The target is a t-SNARE coiled-coil homology domain-containing protein from Streptomycetaceae, and the sequence used may be just one domain of it. Its site runs along a helix, where leucine, isoleucine, valine and methionine side chains are interspersed with polar and charged ones.

Target sequence: MSEDSTDESPGLADAQDVLDRIEALAVRQRQQVEQSRTQMLAKLSRVQDDQSALLGRHSEMLTQQGEMLTEILTILRGTNPAG

The binder is a 94-residue miniprotein with two helices joined by a loop.

Starting design: NEIIEEQIEFIEENIEKIKRKIKLLFKLFKFVKKAPGGNGKKAKKLIRRIIKLLKFVIEQLKELEQMRTLLKQFLELNEEEEEKKKKKKKKKKK

The two are predicted to dock like this:
């Protein structure tokens, strides 16, 4: 009895099931975040283009916003080394 | 601007989901250590998986917090420029 066969006890089986569920949720969540980041980068690029088109009028503030958007886009790309 | 605010809300929701997963993983770690056979091979494999998953979700949390900070800084700049441009009475959001 010194070697315990409880390695396959119901408690450890339940823990494995819970861990599998948490892992699946975490992987799905990462995918959703990556997809949202890609969509946001596309939307910000369109906003930057629109601000550039409006630049000919009252655009010192728009230029600052465009520069900040560019910096944000750069950081978002840097946080995803696989991209 | 609505794009950025919408993304901040999405990030905040996902930050909370990750914090719940971290809390659950700590509880699961304690459960595995207290379970019968907690020093056995299966328990050690489960603990290693828990630690690996913790590292995975904590890295994601750090990335989300960085994005949230940058997006909020961008919104603050927009508010400062609007305030400077208008000079109207104090706006208050209730």
């Amino acid at each position: 009895m010194s070697e315990d066969s409880t390695d396959e006890s119901p408690g450890l089986a339940d823990a494995q099931d819970v861990l599998d569920r948490i892992e699946a949720l975490a992987v799905r969540q990462r995918q959703q975040v990556e997809q949202s980041r890609t969509q946001m980068l596309a939307k910000l690029s369109r906003v930057q283009d629109d601000q550039s088109a409006l630049l000919g009028r009252h655009s010192e503030m728009l230029t600052q916003q465009g520069e900040m958007l560019t910096e944000i886009l750069t950081i978002l790309r840097g946080t995803n080394p696989a991209g | 601007n609505e794009i950025i605010e919408e993304q901040i809300e999405f990030i905040e929701e996902n930050i909370e989901k990750i914090k719940r997963k971290i809390k659950l993983l700590f509880k699961l770690f304690k459960f595995v250590k207290k379970a019968p056979g907690g020093n056995g091979k299966k328990a050690k494999k489960l603990i290693r998986r828990i630690i690996k998953l913790l590292k995975f979700v904590i890295e994601q949390l750090k990335e989300l917090e960085q994005m949230r900070t940058l997006l909020k800084q961008f919104l603050e700049l927009n508010e400062e420029e609007e305030e400077k441009k208008k000079k109207k009475k104090k706006k208050k959001k209730k």

All structures here are computed, and all outcomes rest on predictions rather than measured affinities. Each round is compared with the working design, the best so far, and substitutions are always in the binder.

## Round 1: Gln7His + Lys21Ala

In the first helix, Gln7 hydrogen-bonds to target Ser36 and rests on Met40. Lys21 lies across target Ile22, Leu25 and Ala26 and hydrogen-bonds to Gln29. Carrying Gln7His + Lys21Ala, the binder is predicted to attach less firmly. No reliable binding geometry emerges. Alanine lacks both lysine's reach and its polar tip, a plausible cost, though His7 may share responsibility.

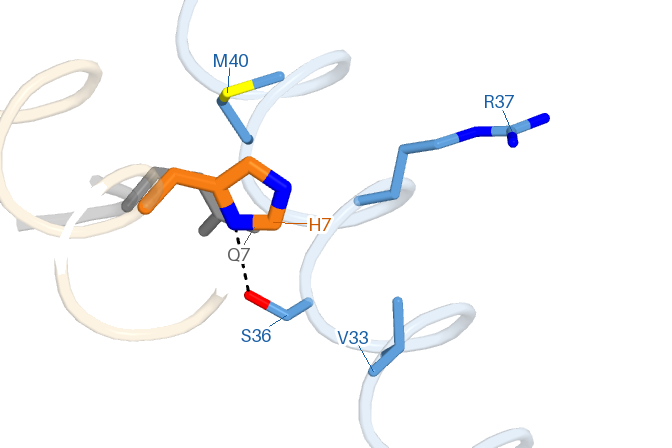
Gln7His near target Ser36 and Met40, with the old side chain gray, the new one orange and target residues blue. Each close-up shows one of several predicted models, with close polar atoms joined by dashes; the text goes by what most predictions agree on, which may be fewer bonds.

## Round 2: Leu28Ile + Arg49Leu + Ile50Leu

Leu28 covers target Ala15, Val18 and Leu19. From the second helix, Arg49 and Ile50 also meet target Leu19, and Arg49 forms salt bridges with Asp20 and Glu23. With these substitutions, the binder is expected to bind far less strongly. Its placement becomes uncertain. Leucine cannot pair with the target's acids, and the other changes may disturb the fit around target Leu19.

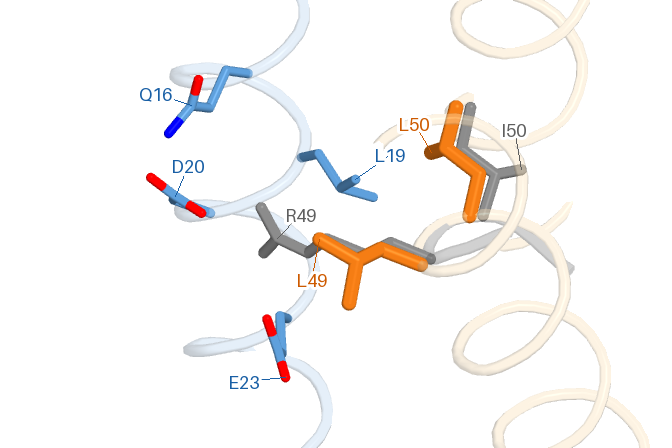
Arg49Leu and Ile50Leu, overlaid on the earlier pose, near target Leu19, Asp20 and Glu23.

## Round 3: Leu70Ile + Leu71Met

Late in the second helix, Leu70 grazes target Ile72 and Leu71 rests on target Met40. Predicted binding holds about level, and the working design stays. Ile70 finds no lasting partner, Met71 keeps the contact with target Met40, and binder Glu63 gains a salt bridge to target Arg37. These hydrophobic exchanges seem to be tolerated.

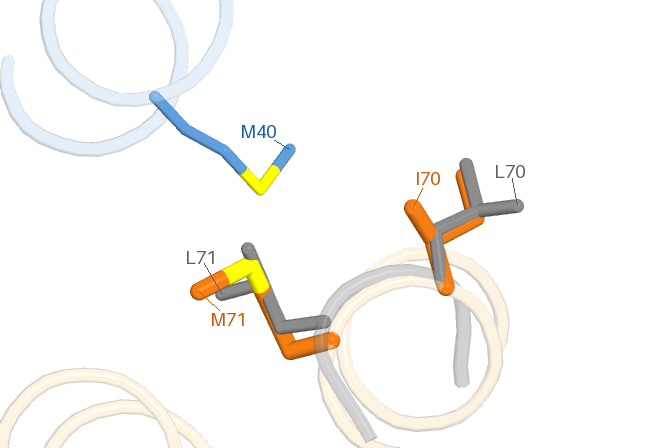
Leu70Ile and Leu71Met near target Met40, with the old binder overlaid on the new pose.

## Round 4: Lys17Phe + Ile18Ala + Glu63Ile

Lys17 brushes target Gln29, Ile18 sits against it, and Glu63 has no regular partner. The predicted effect on affinity is beneficial, and all three substitutions enter the working design.

Phe17 and Ala18 only skim target Gln29, as Ile63 does Arg37, but the binder shifts. Its Met67 now meets target Met40, and its Leu70 and Phe74 reach target Leu44. Binder Gln7, Phe10 and Asn14 give up, respectively, the hydrogen bond to Ser36 and packing with Val33 and Gln29. The gain may come from better seating of the second helix, with no single substitution identifiable as the cause.

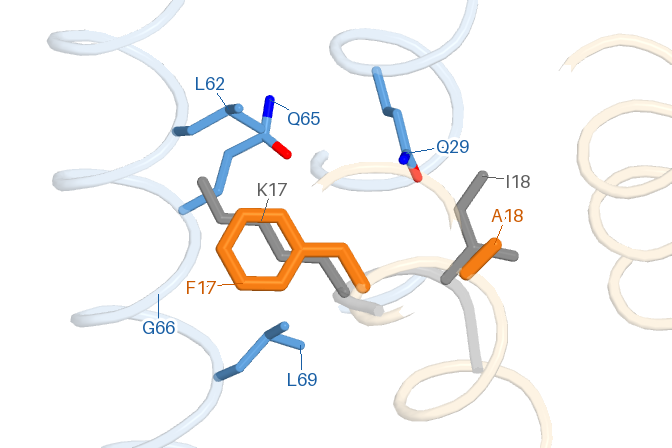
Lys17Phe and Ile18Ala near target Gln29, with the old binder overlaid on the new pose.

## Round 5: Leu28Lys + Phe56Leu + Leu71Met

Leu28 covers target Ala15, Val18 and Leu19; Phe56 spans Ala26, Val27 and Arg30; Leu71 meets Met40 and Leu44. So altered, the binder is predicted to attach far less firmly. Lys28 loses target Leu19, Leu56 only grazes Ala26 and Arg30, and Met71 keeps just Met40. Binder Leu53 also parts from target Ile22. A charge in a nonpolar patch and the loss of a broad ring are both likely costs.

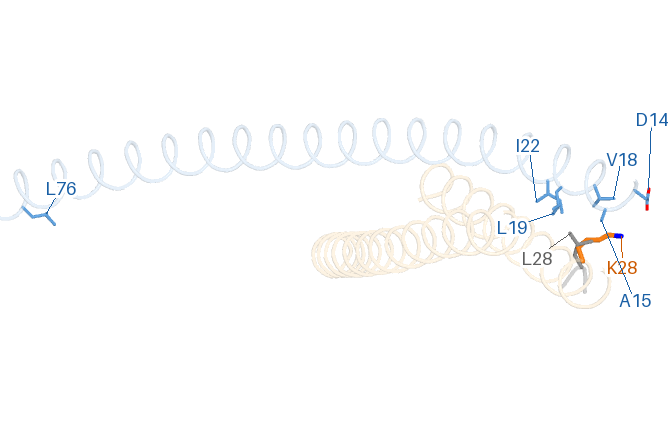
Leu28Lys near target Ala15, Val18 and Leu19.

## Round 6: Arg49Phe + Leu64Asp

Arg49 pairs with target Asp20 and Glu23 while leaning on Leu19, and Leu64 sits on target Val33. The edited binder is expected to bind much less strongly. The model cannot place it with confidence. Each change seems mismatched: phenylalanine offers the acids no countercharge, and aspartate brings a charge to a hydrophobic contact.

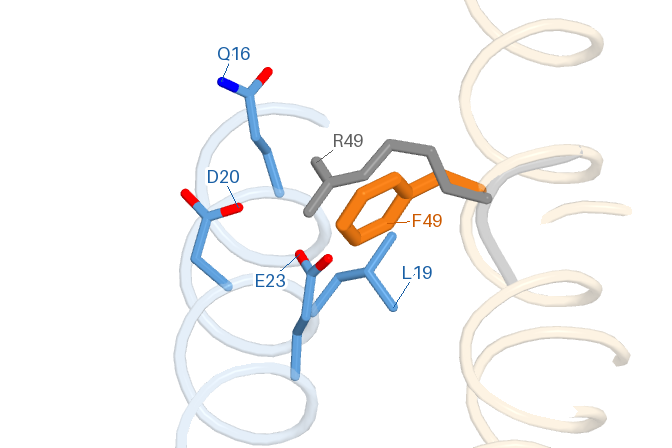
Arg49Phe, overlaid on the earlier pose, near target Leu19, Asp20 and Glu23.

## Round 7: Asn1Leu + Ile3Glu + Lys42Leu

Asn1 and Ile3 have no stable hold on the target, while Lys42, in the second helix, brushes target Thr6, Asp7, Leu12 and Gln16. Modelled binding worsens. Leu1 stays unengaged, Glu3 grazes target Lys43, and Leu42 settles on target Leu12. These contacts do not explain the decline.

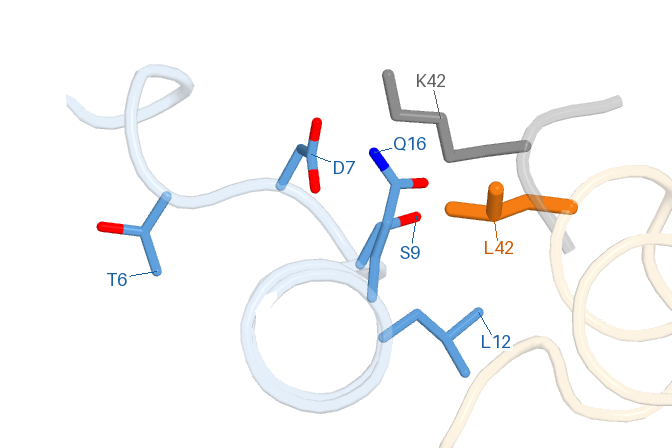
Lys42Leu near target Asp7, Leu12 and Gln16.

## Round 8: Lys42Arg + Leu46Met

Lys42 lightly touches the target's N-terminal region, and Leu46 lies against target Leu12 and Gln16. Little effect on affinity is expected, and neither change is kept. Arg42 hydrogen-bonds to target Gln16, while Met46 trades Leu12 for Ala15. Both preserve the original chemistry, which may be why little changes.

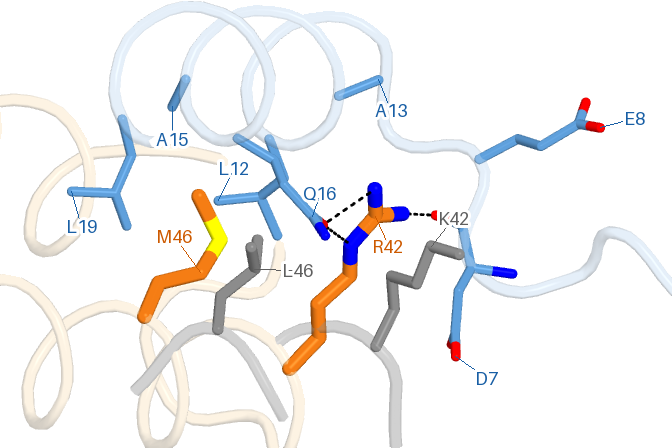
Lys42Arg and Leu46Met near target Leu12, Ala15 and Gln16.

## Round 9: Asn1Ile + Glu59Lys

Neither Asn1 nor Glu59 touches the target consistently. Carrying this pair, the binder is predicted to attach far less firmly. The new residues also lack steady partners, so direct contacts give no explanation. Position 59 lies near target Arg30, however, and reversing its charge could introduce repulsion.

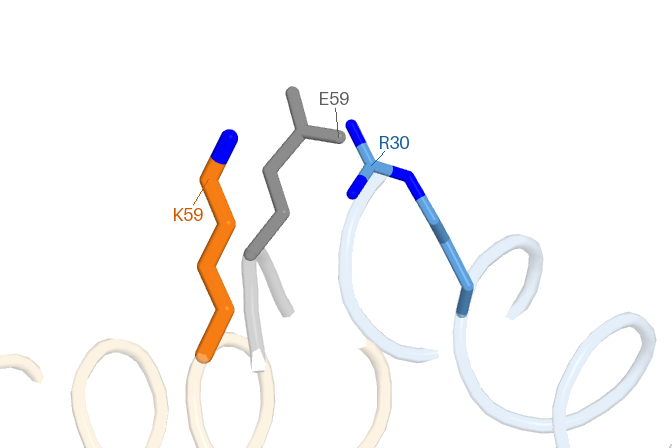
Glu59Lys near target Arg30.

## Round 10: Leu46Arg + Phe56Ile + Phe74Trp

Leu46 meets target Leu12 and Gln16, Phe56 covers Ala26, Val27 and Arg30, and Phe74 rests on Leu44. With all three replaced, the binder is expected to bind far less strongly. No dependable arrangement is found. A charge beside target Leu12, a smaller residue at 56 or a bulkier ring at 74 could each spoil the packing.

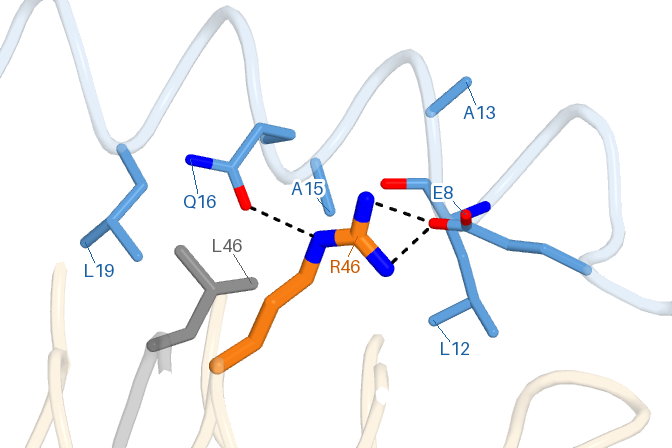
Leu46Arg near target Leu12, Ala15 and Gln16.

## Round 11: Leu25Phe + Arg49Tyr

Binder Leu25 contacts target Ile22, and Arg49 bridges to target Asp20 and Glu23. Predicted binding worsens sharply. The binder's position is again unresolved. Phe25 may crowd its site, and tyrosine cannot form salt bridges. Leucine, phenylalanine and tyrosine at 49 all accompany large losses, suggesting that the charge matters, although none is tested alone.

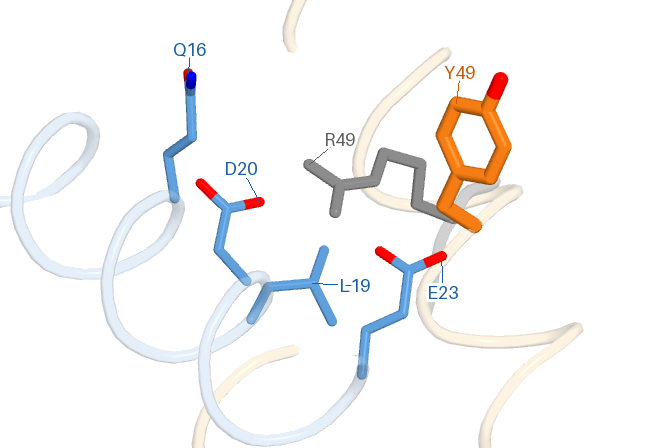
Arg49Tyr, overlaid on the earlier pose, near target Leu19, Asp20 and Glu23.

## Round 12: Phe17Trp + Ala18Thr + Leu24Tyr

Phe17 and Ala18 skim target Gln29, and Leu24 skims target Ile22. The predicted effect on affinity is negligible, so the working design stands. Trp17 and Tyr24 remain peripheral. Thr18 and binder Gln60 gain hydrogen bonds to target Gln29, while binder Lys21 loses its contact with target Ile22. Gains and losses may cancel.

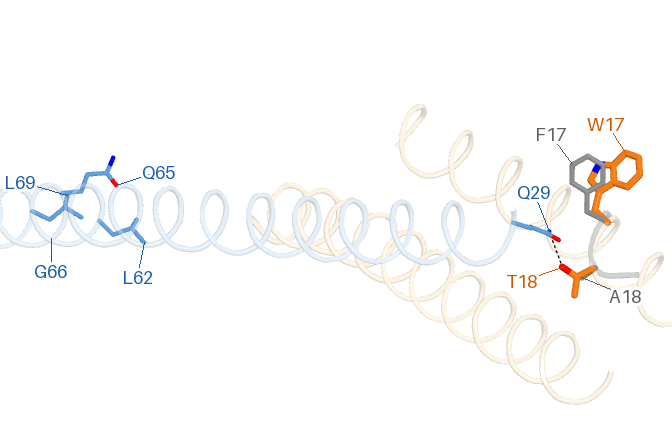
Phe17Trp and Ala18Thr near target Gln29, Leu62 and Gln65.

## Round 13: Phe10Trp + Leu70Met

Phe10 now only grazes target Ser36, and Leu70 rests on target Leu44. Carrying both substitutions, the binder is predicted to attach more firmly, and this becomes the working design. Trp10 spreads over target Gln32, Val33 and Ser36 and reaches Leu55, His58 and Leu62. Met70 moves to target Met40 and Leu41. The larger ring probably fills unused space, though the flexible methionine may also contribute.

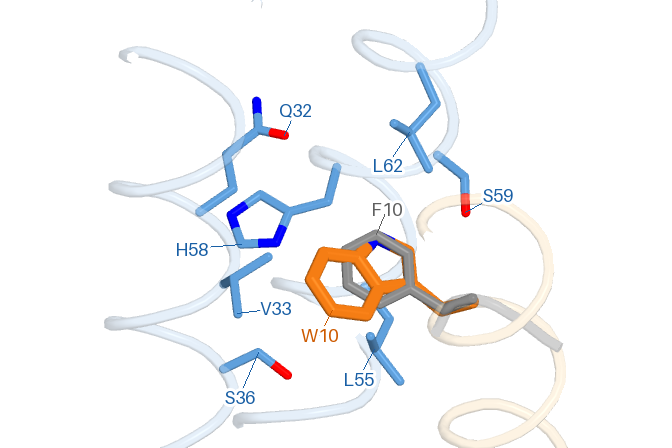
Phe10Trp near target Gln32, Val33, Ser36, Leu55, His58 and Leu62.

## Round 14: Asn14Gln + Ala35His

Asn14 makes hydrogen bonds to target Gln29, including a backbone bond, and touches target Leu62. Ala35, in the loop, brushes target Leu12. The edited binder is expected to bind about as strongly, and is set aside. Gln14 retains the bonds but loses target Leu62, while His35 lies against target Gly11 and Leu12. Either amide apparently serves at 14.

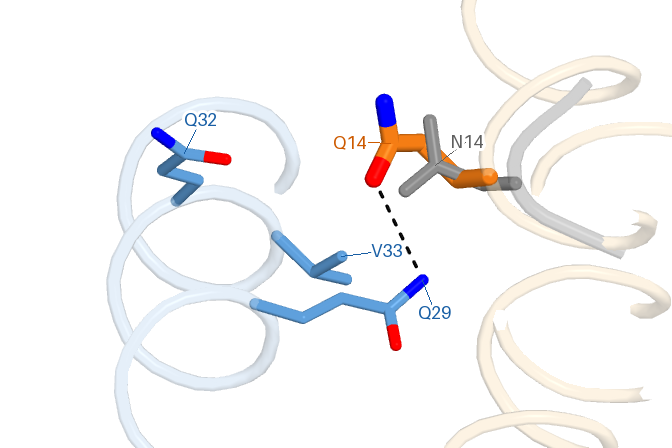
Asn14Gln near target Gln29, with the old binder overlaid on the new pose.

## Round 15: Lys21Leu + Ala35His

Lys21 spans target Ile22, Leu25 and Ala26 and bonds to Gln29; Ala35 just reaches target Leu12. Computed binding holds roughly steady, and neither change is adopted. Leu21 keeps only target Leu25 and Ala26, and His35 again meets Gly11 and Leu12. Binder Phe17 closes on target Leu25 and Gln29, and binder Gln60 hydrogen-bonds to Gln29, perhaps compensating for the lysine.

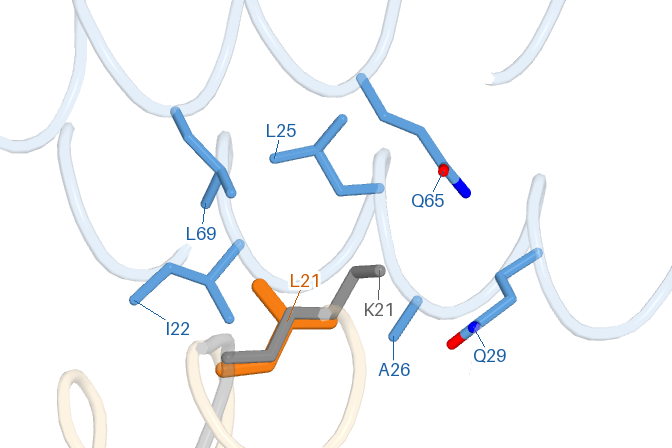
Lys21Leu near target Ile22, Leu25, Ala26 and Gln29.

## Round 16: Gln7Met + Glu59Asp

Gln7 lightly touches target Lys43, Gln51 and Leu55, while Glu59 has no persistent partner. The predicted effect on affinity is detrimental. Asp59 stays unengaged. Met7 and binder Trp10 reach target Met40, but binder Met70 loses that contact and Met67 loses target Ser36. The first helix may be displacing the second.

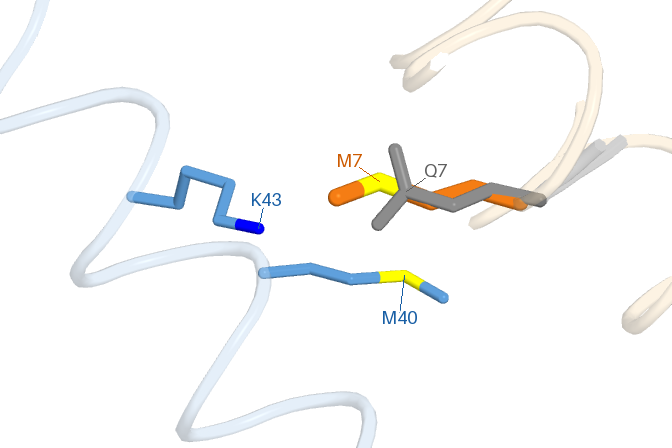
Gln7Met near target Met40 and Lys43, with the old binder overlaid on the new pose.

## Round 17: Gln7Met + Arg20Thr

Gln7 has the same light contacts, and Arg20 leans on target Leu69 and hydrogen-bonds to Thr70. With this pair, the binder is predicted to attach less firmly. Met7 again finds target Met40, while Thr20 loses the arginine's contacts, probably for lack of reach. Met7 is common to two declines, which casts suspicion on it without isolating it.

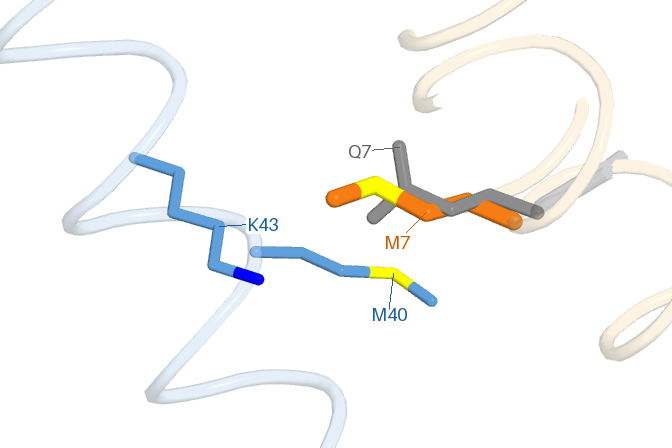
Gln7Met beside target Met40 and Lys43, with the old binder superposed on the new pose.

## Round 18: Ala35His + Gln60Thr

Ala35 grazes target Leu12, and Gln60 lies against target Arg30. The edited binder is expected to bind more strongly, and both changes are kept. His35 covers target Gly11 and Leu12. Thr60 nestles against target Gln29 and hydrogen-bonds to Arg30. Binder Ile63 gains target Arg30 and Val33, though Trp10 loses Gln32. The compact threonine may permit a closer fit. His35 brings no clear gain with its earlier partners, which points toward Thr60 or the combination.

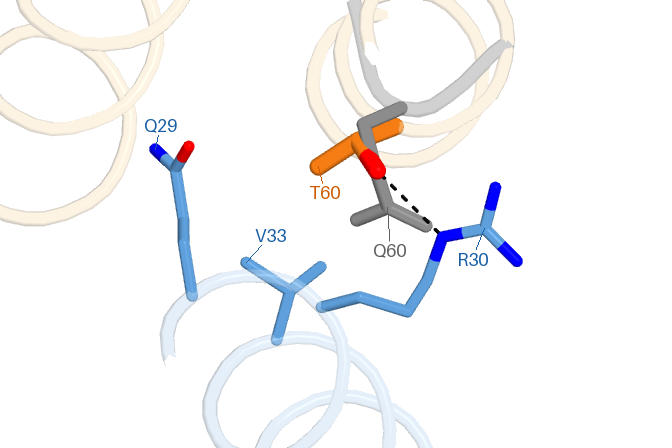
Gln60Thr near target Gln29, Arg30 and Val33.

## What the target asks of a binder

The best design overall comes from round 18 and carries Phe10Trp + Lys17Phe + Ile18Ala + Ala35His + Gln60Thr + Glu63Ile + Leu70Met. Its modelled interface is confident, and its predicted binding is far better than that of the starting design.

Final design: NEIIEEQIEWIEENIEFAKRKIKLLFKLFKFVKKHPGGNGKKAKKLIRRIIKLLKFVIETLKILEQMRTMLKQFLELNEEEEEKKKKKKKKKKK

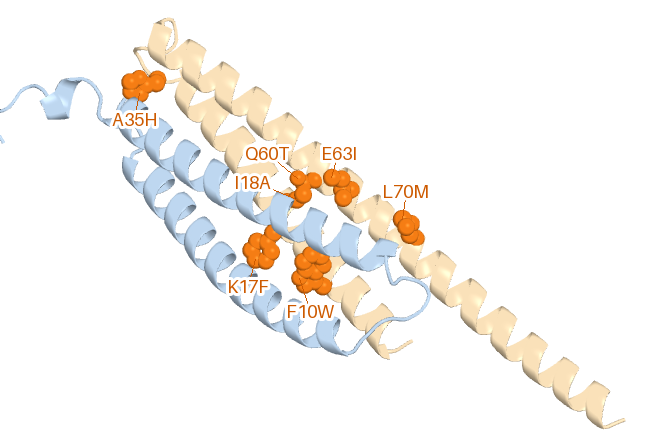
The final complex, with the target pale blue, the binder pale orange and side chains that differ from the start as orange spheres.

The predictions favor a long hydrophobic seam, though paired and triple substitutions leave individual contributions uncertain. Binder Leu25, Leu28, Phe31, Leu46, Ile50 and Leu53 cover the target from Gly11 to Glu23. Aromatic rings suit position 56, over target Ala26, Val27 and Arg30, and position 10, over Val33 and Ser36. Nonpolar residues at 63, 64, 67, 70, 71 and 74 continue the seam to target Leu44.

Along this seam, the predictions favor matched polar groups: arginine at 49 for target Asp20 and Glu23, an amide at 14 for Gln29, and threonine at 60 for Arg30, which also forms a salt bridge with binder Glu59 in the final model. Position 21 accepts lysine or leucine. They weigh against removing Arg49, shrinking Phe56, placing charges at 28, 46 or 64, making position 59 positive, and putting methionine at 7.